# Design review: a minibinder for a Methylobacterium nucleotidyl transferase domain

The target was a polymerase nucleotidyl transferase domain-containing protein from Methylobacterium.

Target sequence: MTKPASVAELVPATGEYPALKTLLKRIEAVYAPEDVLLFGSRAKGTAGPDSDWDLLVVLPDDADERLLDPLLGYETQRGSGIYADVLCSFKSEFLADLGVANSRTRDIAGHAVRVFSR

Starting binder sequence: MSLEELKKKFDESIPYGRSRRQYGDLAFKYYEEFKEFVKDIREVAKELSPEDRAEKFLELAEKNAGDNPELFILLLFFIIRLVKREEEEQ

Structure prediction before any mutation:
């Protein structure tokens, strides 16, 4: 299969989740992302009522690398009204990961839903 | 346990410093382990005041990392900075 040029090509599904509204506004303000992907049990449709929301923030490659700090994700979701795991990756590195064994990108892309795109 | 004691354990555990970018990459690599750790962190934060959390957070980092030193370093980096933020809020 040809290498995807964009996150949208890799993850064509989109969706809106009312529970994410406040958190996504905070993510947009903090990260200025290109895309935000929902993955894990909420995206697979296997979630229970107490399942966390798994989000990956895909950054433009010229973004400040300090945004990759996992504490920033924790602080961004704290007070948003839900429990979420907010992780972060540069676009080119997210896409390049498709080339490695046991790729996290391939795992995520297999079920993810784009919940924000520029 | 004090912030200075946590920093000492961190310095003793790391052969070389890593950038914040590298810890972000570790969180992506170990995202299932990291999400379970954060779940435990939230439970402790609900039950303990900030001044009582640091020792419990270290226990959780040890538990969740098991024998994986790369994961332990990620979790230790996270709790040191979380405890610092909590102290600044008091």
């Amino acid at each position: 299969m040809t290498k995807p040029a964009s996150v949208a090509e890799l993850v064509p599904a989109t969706g809106e989740y009312p529970a994410l509204k406040t958190l996504l506004k905070r993510i947009e303000a903090v990260y200025a992302p290109e895309d935000v992907l929902l993955f894990g049990s909420r995206a697979k449709g296997t979630a229970g009522p107490d399942s966390d929301w798994d989000l990956l923030v895909v950054l433009p490659d010229d973004a400040d690398e300090r945004l990759l700090d996992p504490l920033l994700g924790y602080e961004t979701q704290r007070g948003s009204g839900i429990y979420a795991d907010v992780l972060c990756s540069f676009k080119s590195e997210f896409l390049a990961d498709l080339g490695v064994a046991n790729s996290r990108t391939r795992d995520i892309a297999g079920h993810a839903v784009r919940v924000f795109s520029r | 346990m004090s912030l200075e004691e946590l920093k000492k354990k961190f310095d003793e555990s790391i052969p070389y410093g890593r950038s914040r970018r590298q810890y972000g990459d570790l969180a992506f690599k170990y995202y299932e382990e990291f999400k379970e750790f954060v779940k435990d962190i939230r439970e402790v934060a609900k039950e303990l005041s900030p001044e009582d959390r640091a020792e419990k957070f270290l226990e959780l980092a040890e538990k969740n990392a098991g024998d994986n030193p790369e994961l332990f370093i990620l979790l230790l980096f996270f709790i040191i900075r979380l405890v610092k933020r909590e102290e600044e809020e008091q």

All structures and binding effects here are model predictions, and experiments might show something different.

## 1. Binder position 28

Changing phenylalanine 28 to glutamate made predicted affinity fall sharply from that of the starting design, which remained the running best. The ring, on the binder's second helix, had nestled among the target's Leu56, Phe94, Arg104 and Ile108. Glutamate formed a salt bridge with Arg104 but left the other residues and approached the target's like-charged Asp97. The ion pair apparently could not replace the hydrophobic contact.

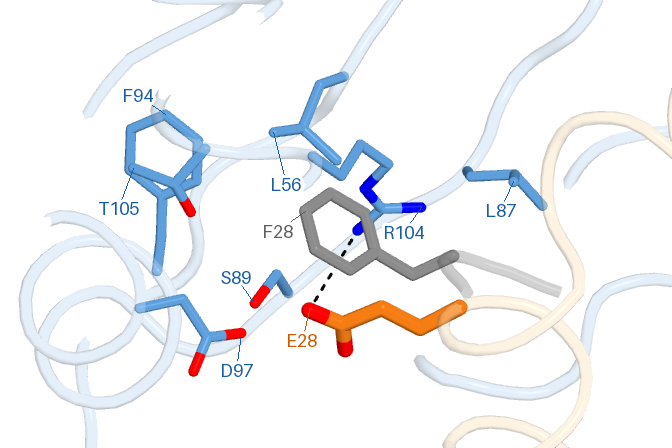
Phenylalanine 28 to glutamate near target Leu56, Phe94, Asp97 and Arg104, with the old side chain gray, the new one orange and target residues blue. Each close-up shows one of several predicted models, with close polar atoms joined by dashes; the discussion ignores those that don't recur across predictions.

## 2. Binder position 42

Arginine 42 to proline was predicted to impair binding severely and was dropped. Farther along the second helix, the arginine had paired with the target's Asp52, lain against Tyr83 and hydrogen-bonded to Gln77 and the Ala84 backbone. The mutant could not be placed reliably on the target. Proline lacks the charge and reach for that network, and may also have disrupted the helix.

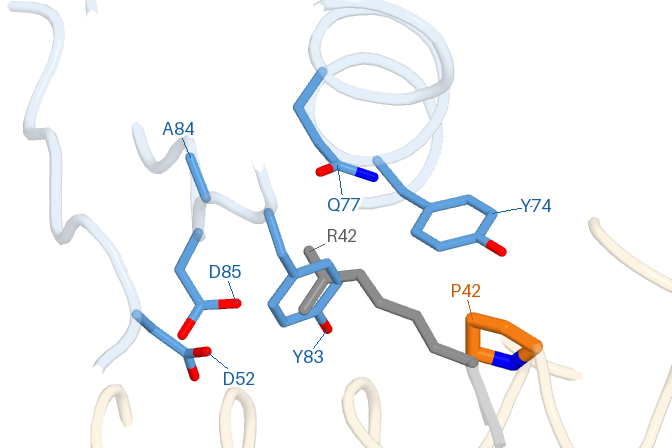
Arginine 42 to proline, with target Asp52, Gln77, Tyr83 and Ala84.

## 3. Binder position 20

Arginine 20 to valine gave a better predicted binder, which became the running best. Early in the second helix, the arginine had only grazed the target's Arg66, Leu68 and Asp69, whereas valine settled against Arg66 and Asp69. A compact, neutral side chain may have fitted more easily beside the positive Arg66. The gain came despite lost contacts between binder Phe28 and target Phe94, and between binder Phe34 and target Leu87.

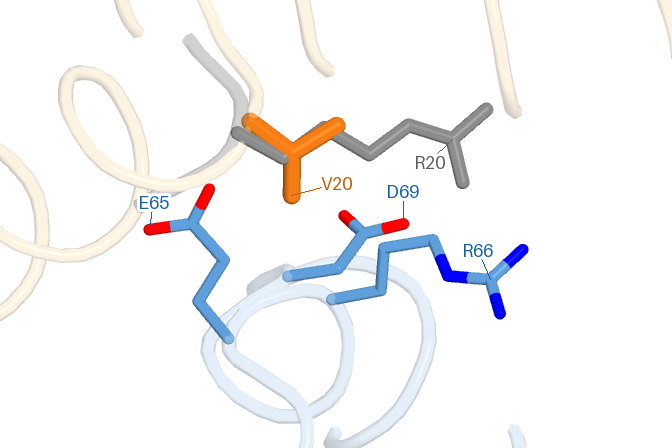
Arginine 20 to valine, with target Glu65, Arg66 and Asp69.

## 4. Binder positions 24, 39 and 50

With glycine 24 to asparagine, lysine 39 to arginine and proline 50 to valine, predicted affinity rose, and all three edits entered the running best. Glycine had scarcely reached the target, but asparagine met its Leu68 and hydrogen-bonded to its Cys88 backbone. Arginine turned a marginal contact with the target's Asp52 into a salt bridge. Position 50, in the third helix, had no consistent target contact before or after. Elsewhere, binder Asp11 gained a salt bridge with target Arg66. The new contacts offered a plausible explanation, though no edit was tested alone.

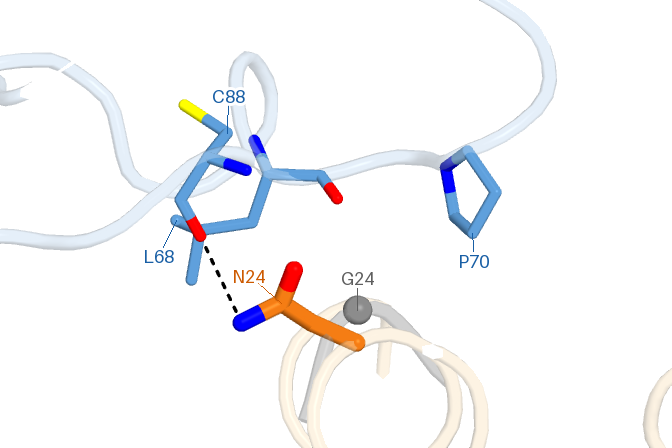
Glycine 24 to asparagine, with target Leu68, Pro70 and Cys88.

## 5. Binder position 19

Serine 19 to asparagine left predicted affinity about level and was not kept. The serine, in a loop, had brushed the target's Glu65, and asparagine found no lasting partner. This peripheral position seemed to contribute little with either side chain.

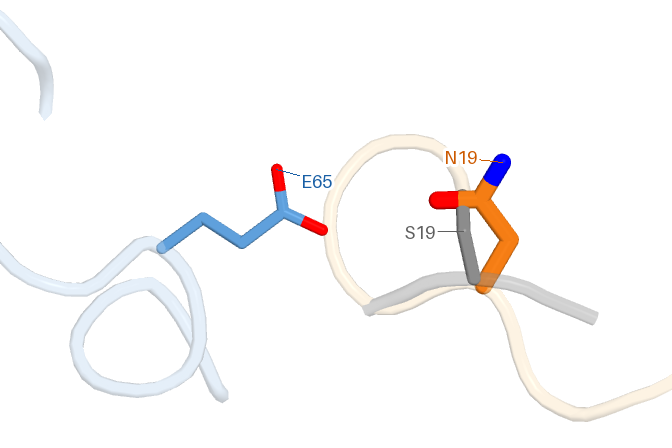
Serine 19 to asparagine, with target Glu65.

## 6. Binder positions 10, 21 and 78

The mutant combining phenylalanine 10 to leucine, arginine 21 to lysine and phenylalanine 78 to isoleucine was inferior by the score and was discarded. In the first helix, leucine lost the ring's contact with the target's Asp69. Lysine preserved the salt bridge to the target's Glu93 but traded Phe90 for Glu65. In the fourth helix, isoleucine kept the target's Leu71 while exchanging Tyr74 for Pro70. Losing flat side-chain surfaces may have loosened the fit, but the effects could not be separated.

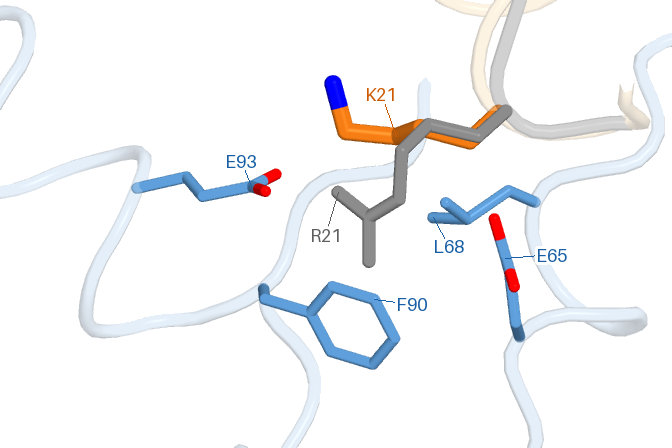
Arginine 21 to lysine, with target Glu65, Leu68, Phe90 and Glu93.

## 7. Binder positions 28, 41 and 42

Together, phenylalanine 28 to isoleucine, isoleucine 41 to leucine and arginine 42 to isoleucine were predicted to be very harmful and were set aside. Ile28 retained the target's Arg104 but lost Leu56, Leu87 and Cys88, suggesting that hydrophobicity without the ring's shape was insufficient. Ile42 rested against the target's Tyr74 and Tyr83, with none of arginine's polar bonds. Leu41 gave up only a faint contact with Tyr74, so the other edits were the likelier causes.

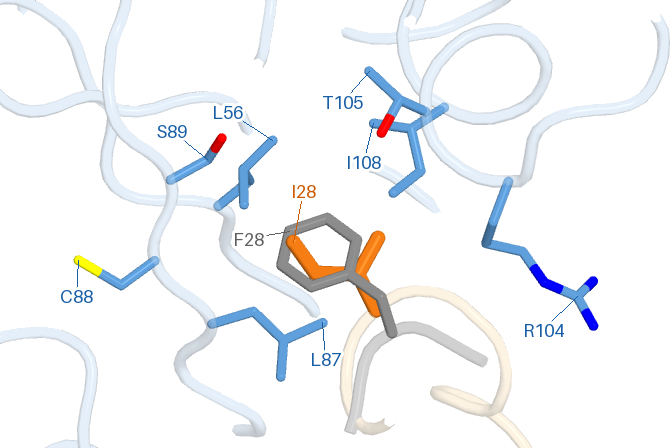
Phenylalanine 28 to isoleucine, with target Leu56, Leu87, Cys88 and Arg104.

## 8. Binder position 81

Arginine 81 to phenylalanine made a poorer predicted binder, and the running best stood. From the fourth helix, arginine had formed a salt bridge with the target's Asp69 while lying along Leu71. The ring lost the bridge and hardly reached Leu71. The site appeared to suit a long, flexible side chain with a positive tip.

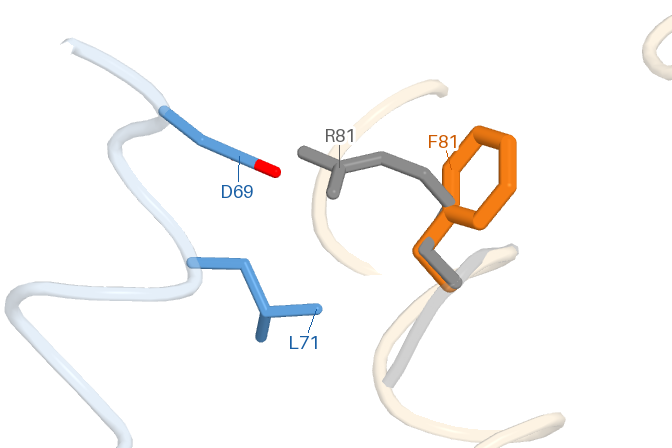
Arginine 81 to phenylalanine, with target Asp69 and Leu71.

## 9. Binder positions 28, 31 and 78

Predicted affinity fell steeply with phenylalanine 28 to leucine, tyrosine 31 to arginine and phenylalanine 78 to tyrosine, and none was retained. Binder Phe28 and Tyr31 had covered the target's strand surface around Leu87, while binder Phe78 had met its Leu71 and Tyr74. No dependable binding arrangement emerged for the mutant. Removing neighbouring rings and putting a charge near the target's Arg104 could have been responsible, but there were no new contacts to check this against.

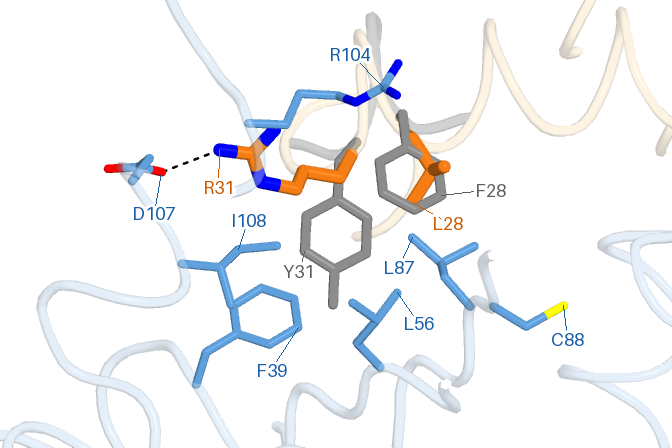
Tyrosine 31 to arginine and phenylalanine 28 to leucine, with target Phe39, Leu56, Leu87 and Arg104.

## 10. Binder positions 39, 42 and 77

Arginine 39 to phenylalanine, arginine 42 to glutamate and phenylalanine 77 to tyrosine were jointly predicted to impair binding and were not adopted. Both salt bridges to the target's Asp52 disappeared, and the new ring at 39 found no steady partner. Glu42 hydrogen-bonded to the target's Tyr74, and Tyr77 turned a slight contact with the target's Asp69 into a hydrogen bond. These additions apparently did not offset the lost charge pairing.

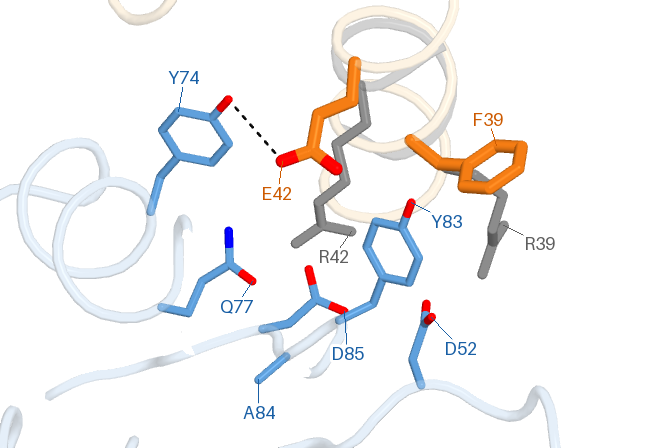
Arginine 42 to glutamate and arginine 39 to phenylalanine, with target Asp52, Tyr74, Gln77 and Tyr83.

## 11. Binder positions 21, 24 and 78

Arginine 21 to leucine, asparagine 24 to histidine and phenylalanine 78 to isoleucine produced a far poorer predicted binder, which was abandoned. The original residues had supplied, respectively, a salt bridge to the target's Glu93, a hydrogen bond to its Cys88 backbone and contact with its Leu71 and Tyr74. The mutant's placement was too uncertain to interpret. Mutant 6 had held a pose with Ile78, hinting that the lost charge or bulkier histidine added to the damage.

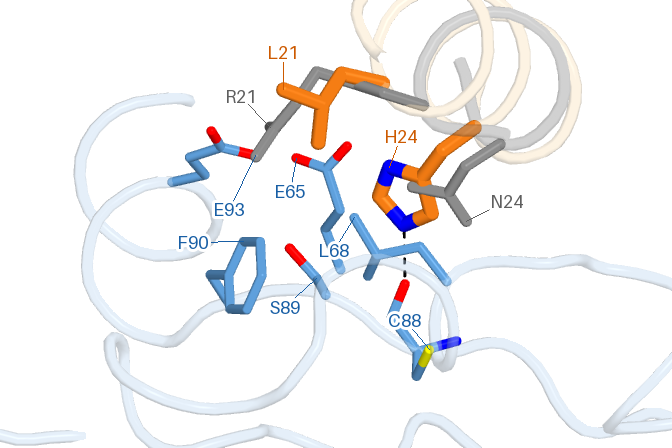
Arginine 21 to leucine and asparagine 24 to histidine, with target Leu68, Cys88, Phe90 and Glu93.

## 12. Binder position 31

Tyrosine 31 to phenylalanine was predicted to be harmless, though without a gain to carry forward. The ring still lay against the target's Phe39, Asp54, Asp85, Leu87 and Arg104, while hydrogen bonds to Asp54 and the Asp85 backbone vanished. The ring therefore seemed to matter more than its hydroxyl. The bridge from binder Asp11 to target Arg66 also lapsed, with no evident cost.

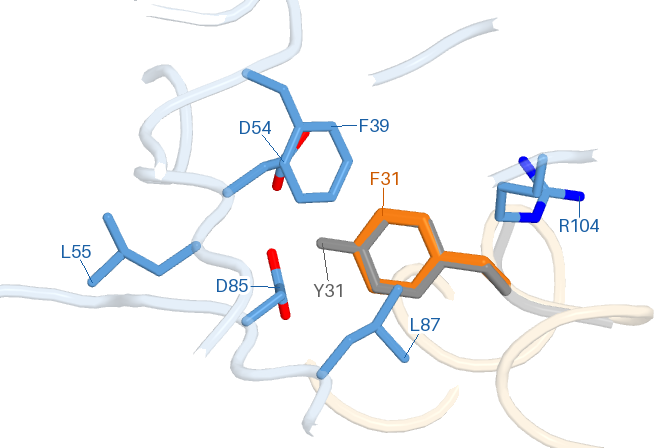
Tyrosine 31 to phenylalanine, with target Phe39, Asp54, Asp85, Leu87 and Arg104.

## 13. Binder position 32

After glutamate 32 to tyrosine, predicted affinity hardly moved, so the running best was unchanged. Glutamate had just skimmed the target's Arg104, and tyrosine leaned against it more fully. The added contact may have merely balanced the loss of a favorable negative charge.

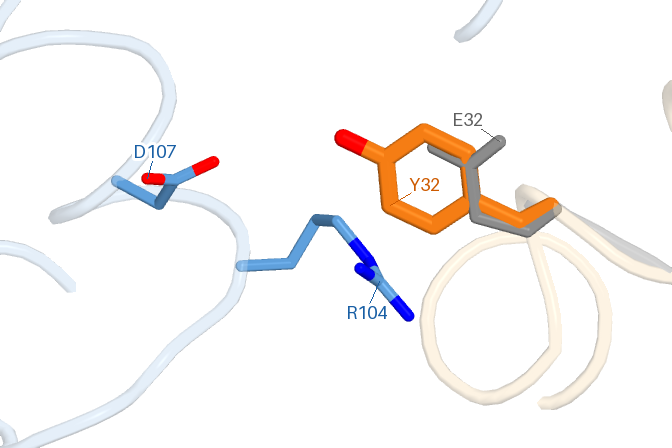
Glutamate 32 to tyrosine, with target Arg104 and Asp107.

## 14. Binder position 41

Isoleucine 41 to valine was about equal by the score and was not taken up. Both side chains sat at the fringe of the target's Tyr74, so trimming a carbon probably removed little useful surface.

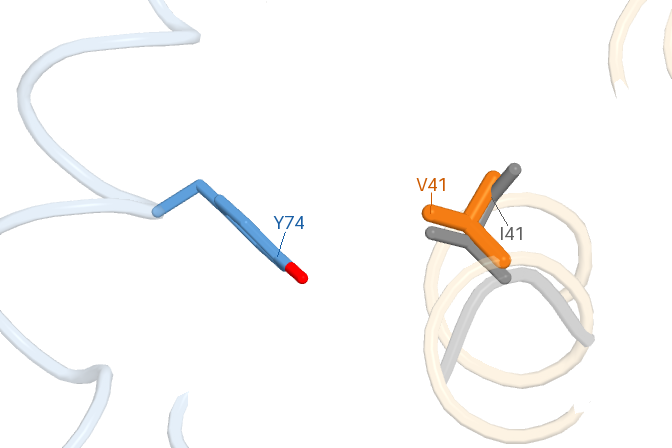
Isoleucine 41 to valine, with target Tyr74.

## 15. Binder position 74

Leucine 74 to phenylalanine was predicted to be neutral and was left out. This fourth-helix leucine had no regular target contact, and the larger ring only just reached the target's Pro70. Binder Ala27 gained contact with that proline as binder Phe34 lost it, suggesting a reshuffle with no net benefit.

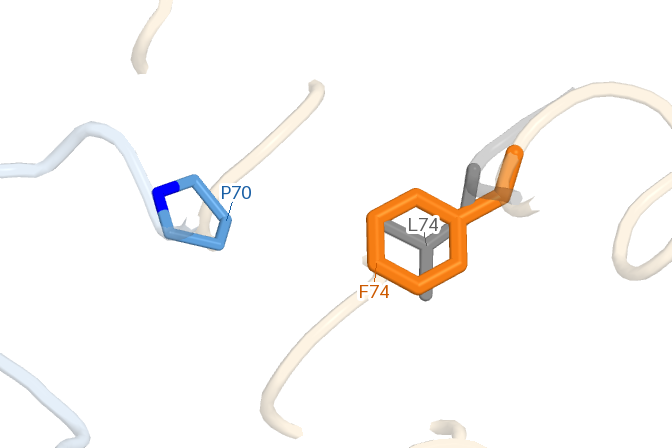
Leucine 74 to phenylalanine, with target Pro70.

## 16. Binder position 29

Lysine 29 to glutamate made no appreciable difference to predicted binding, and lysine stayed. Its backbone had hydrogen-bonded to the target's Arg104. Glutamate remained only marginally in touch and formed no salt bridge, so neither charge seemed important here.

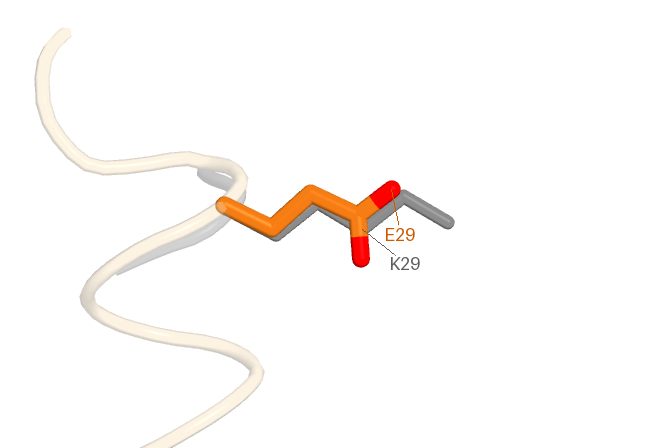
Lysine 29 to glutamate, with no target residue near enough to be drawn.

## 17. Binder position 42

On its own, arginine 42 to glutamate was predicted to be harmful and was rejected. Glutamate still met the target's Tyr83, hydrogen-bonded to Gln77 and added contact with Tyr74, but the bonds to Asp52 and the Ala84 backbone were gone. An acid can neither pair with aspartate nor donate to a backbone carbonyl, which probably explained the decline. This edit alone could have accounted for much of the loss in mutant 10.

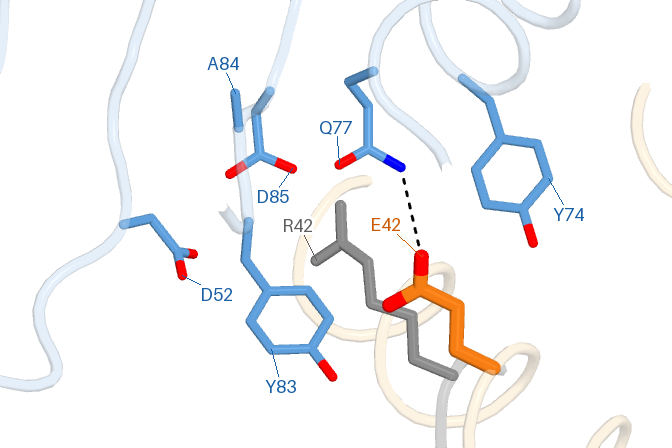
Arginine 42 to glutamate, with target Asp52, Gln77, Tyr83 and Ala84.

## 18. Binder positions 6, 28 and 39

The mutant with leucine 6 to methionine, phenylalanine 28 to arginine and arginine 39 to phenylalanine was inferior by the score and went no further. Methionine lost the first helix's leucine contacts with the target's Val30 and Leu72. Arg28 only skirted the target's Leu87, Cys88 and Arg104, where the ring had fitted closely, and position 39 again lost its bridge to the target's Asp52. Any of these losses could have contributed.

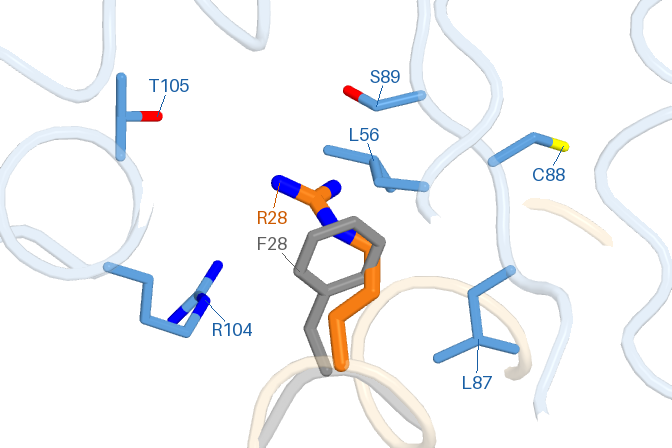
Phenylalanine 28 to arginine, with target Leu56, Leu87, Cys88 and Arg104.

## 19. Binder position 27

Alanine 27 to serine neither raised nor lowered predicted affinity appreciably and was not kept. Both small side chains made only glancing contact with the target's Pro70 and Leu87, and the added hydroxyl found no partner there.

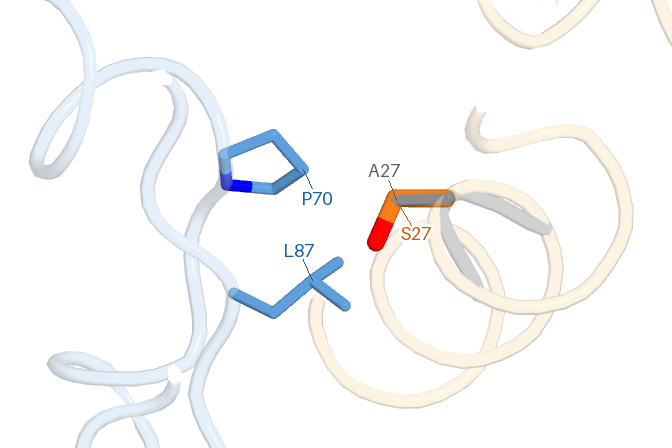
Alanine 27 to serine, with target Pro70 and Leu87.

## The final design and what the predictions favor

Mutant 4 was the best overall, carrying arginine 20 to valine, glycine 24 to asparagine, lysine 39 to arginine and proline 50 to valine. It was a far better predicted binder than the starting design, with a confidently modelled interface.

Final binder sequence: MSLEELKKKFDESIPYGRSVRQYNDLAFKYYEEFKEFVRDIREVAKELSVEDRAEKFLELAEKNAGDNPELFILLLFFIIRLVKREEEEQ

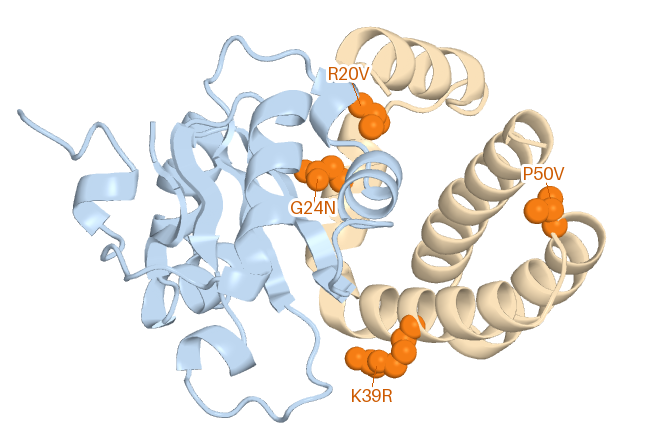
The whole final complex, with the target pale blue, the binder pale orange and side chains that differ from the start as orange spheres.

The predictions favored aromatic rings on the binder's second helix: phenylalanine at 28, against the target's Leu56, Leu87 and Arg104, and tyrosine or phenylalanine at 31. Around them, they favored arginines facing target acids, most clearly binder Arg42 at Asp52 and binder Arg81 at Asp69. Compact valine was preferred to arginine at binder position 20.

Support for several other binder residues came only from combined edits: Arg21 at the target's Glu93, Asn24 at its Cys88 backbone, Arg39 at its Asp52 and Phe78 against its Leu71 and Tyr74. Binder positions 19, 27, 29, 32, 41 and 74 tolerated the substitutions tried but gained nothing.

The predictions argued against charged or aliphatic replacements for binder Phe28, against proline or an acid at 42, and against exchanging the salt-bridging Arg81 for a hydrophobic ring.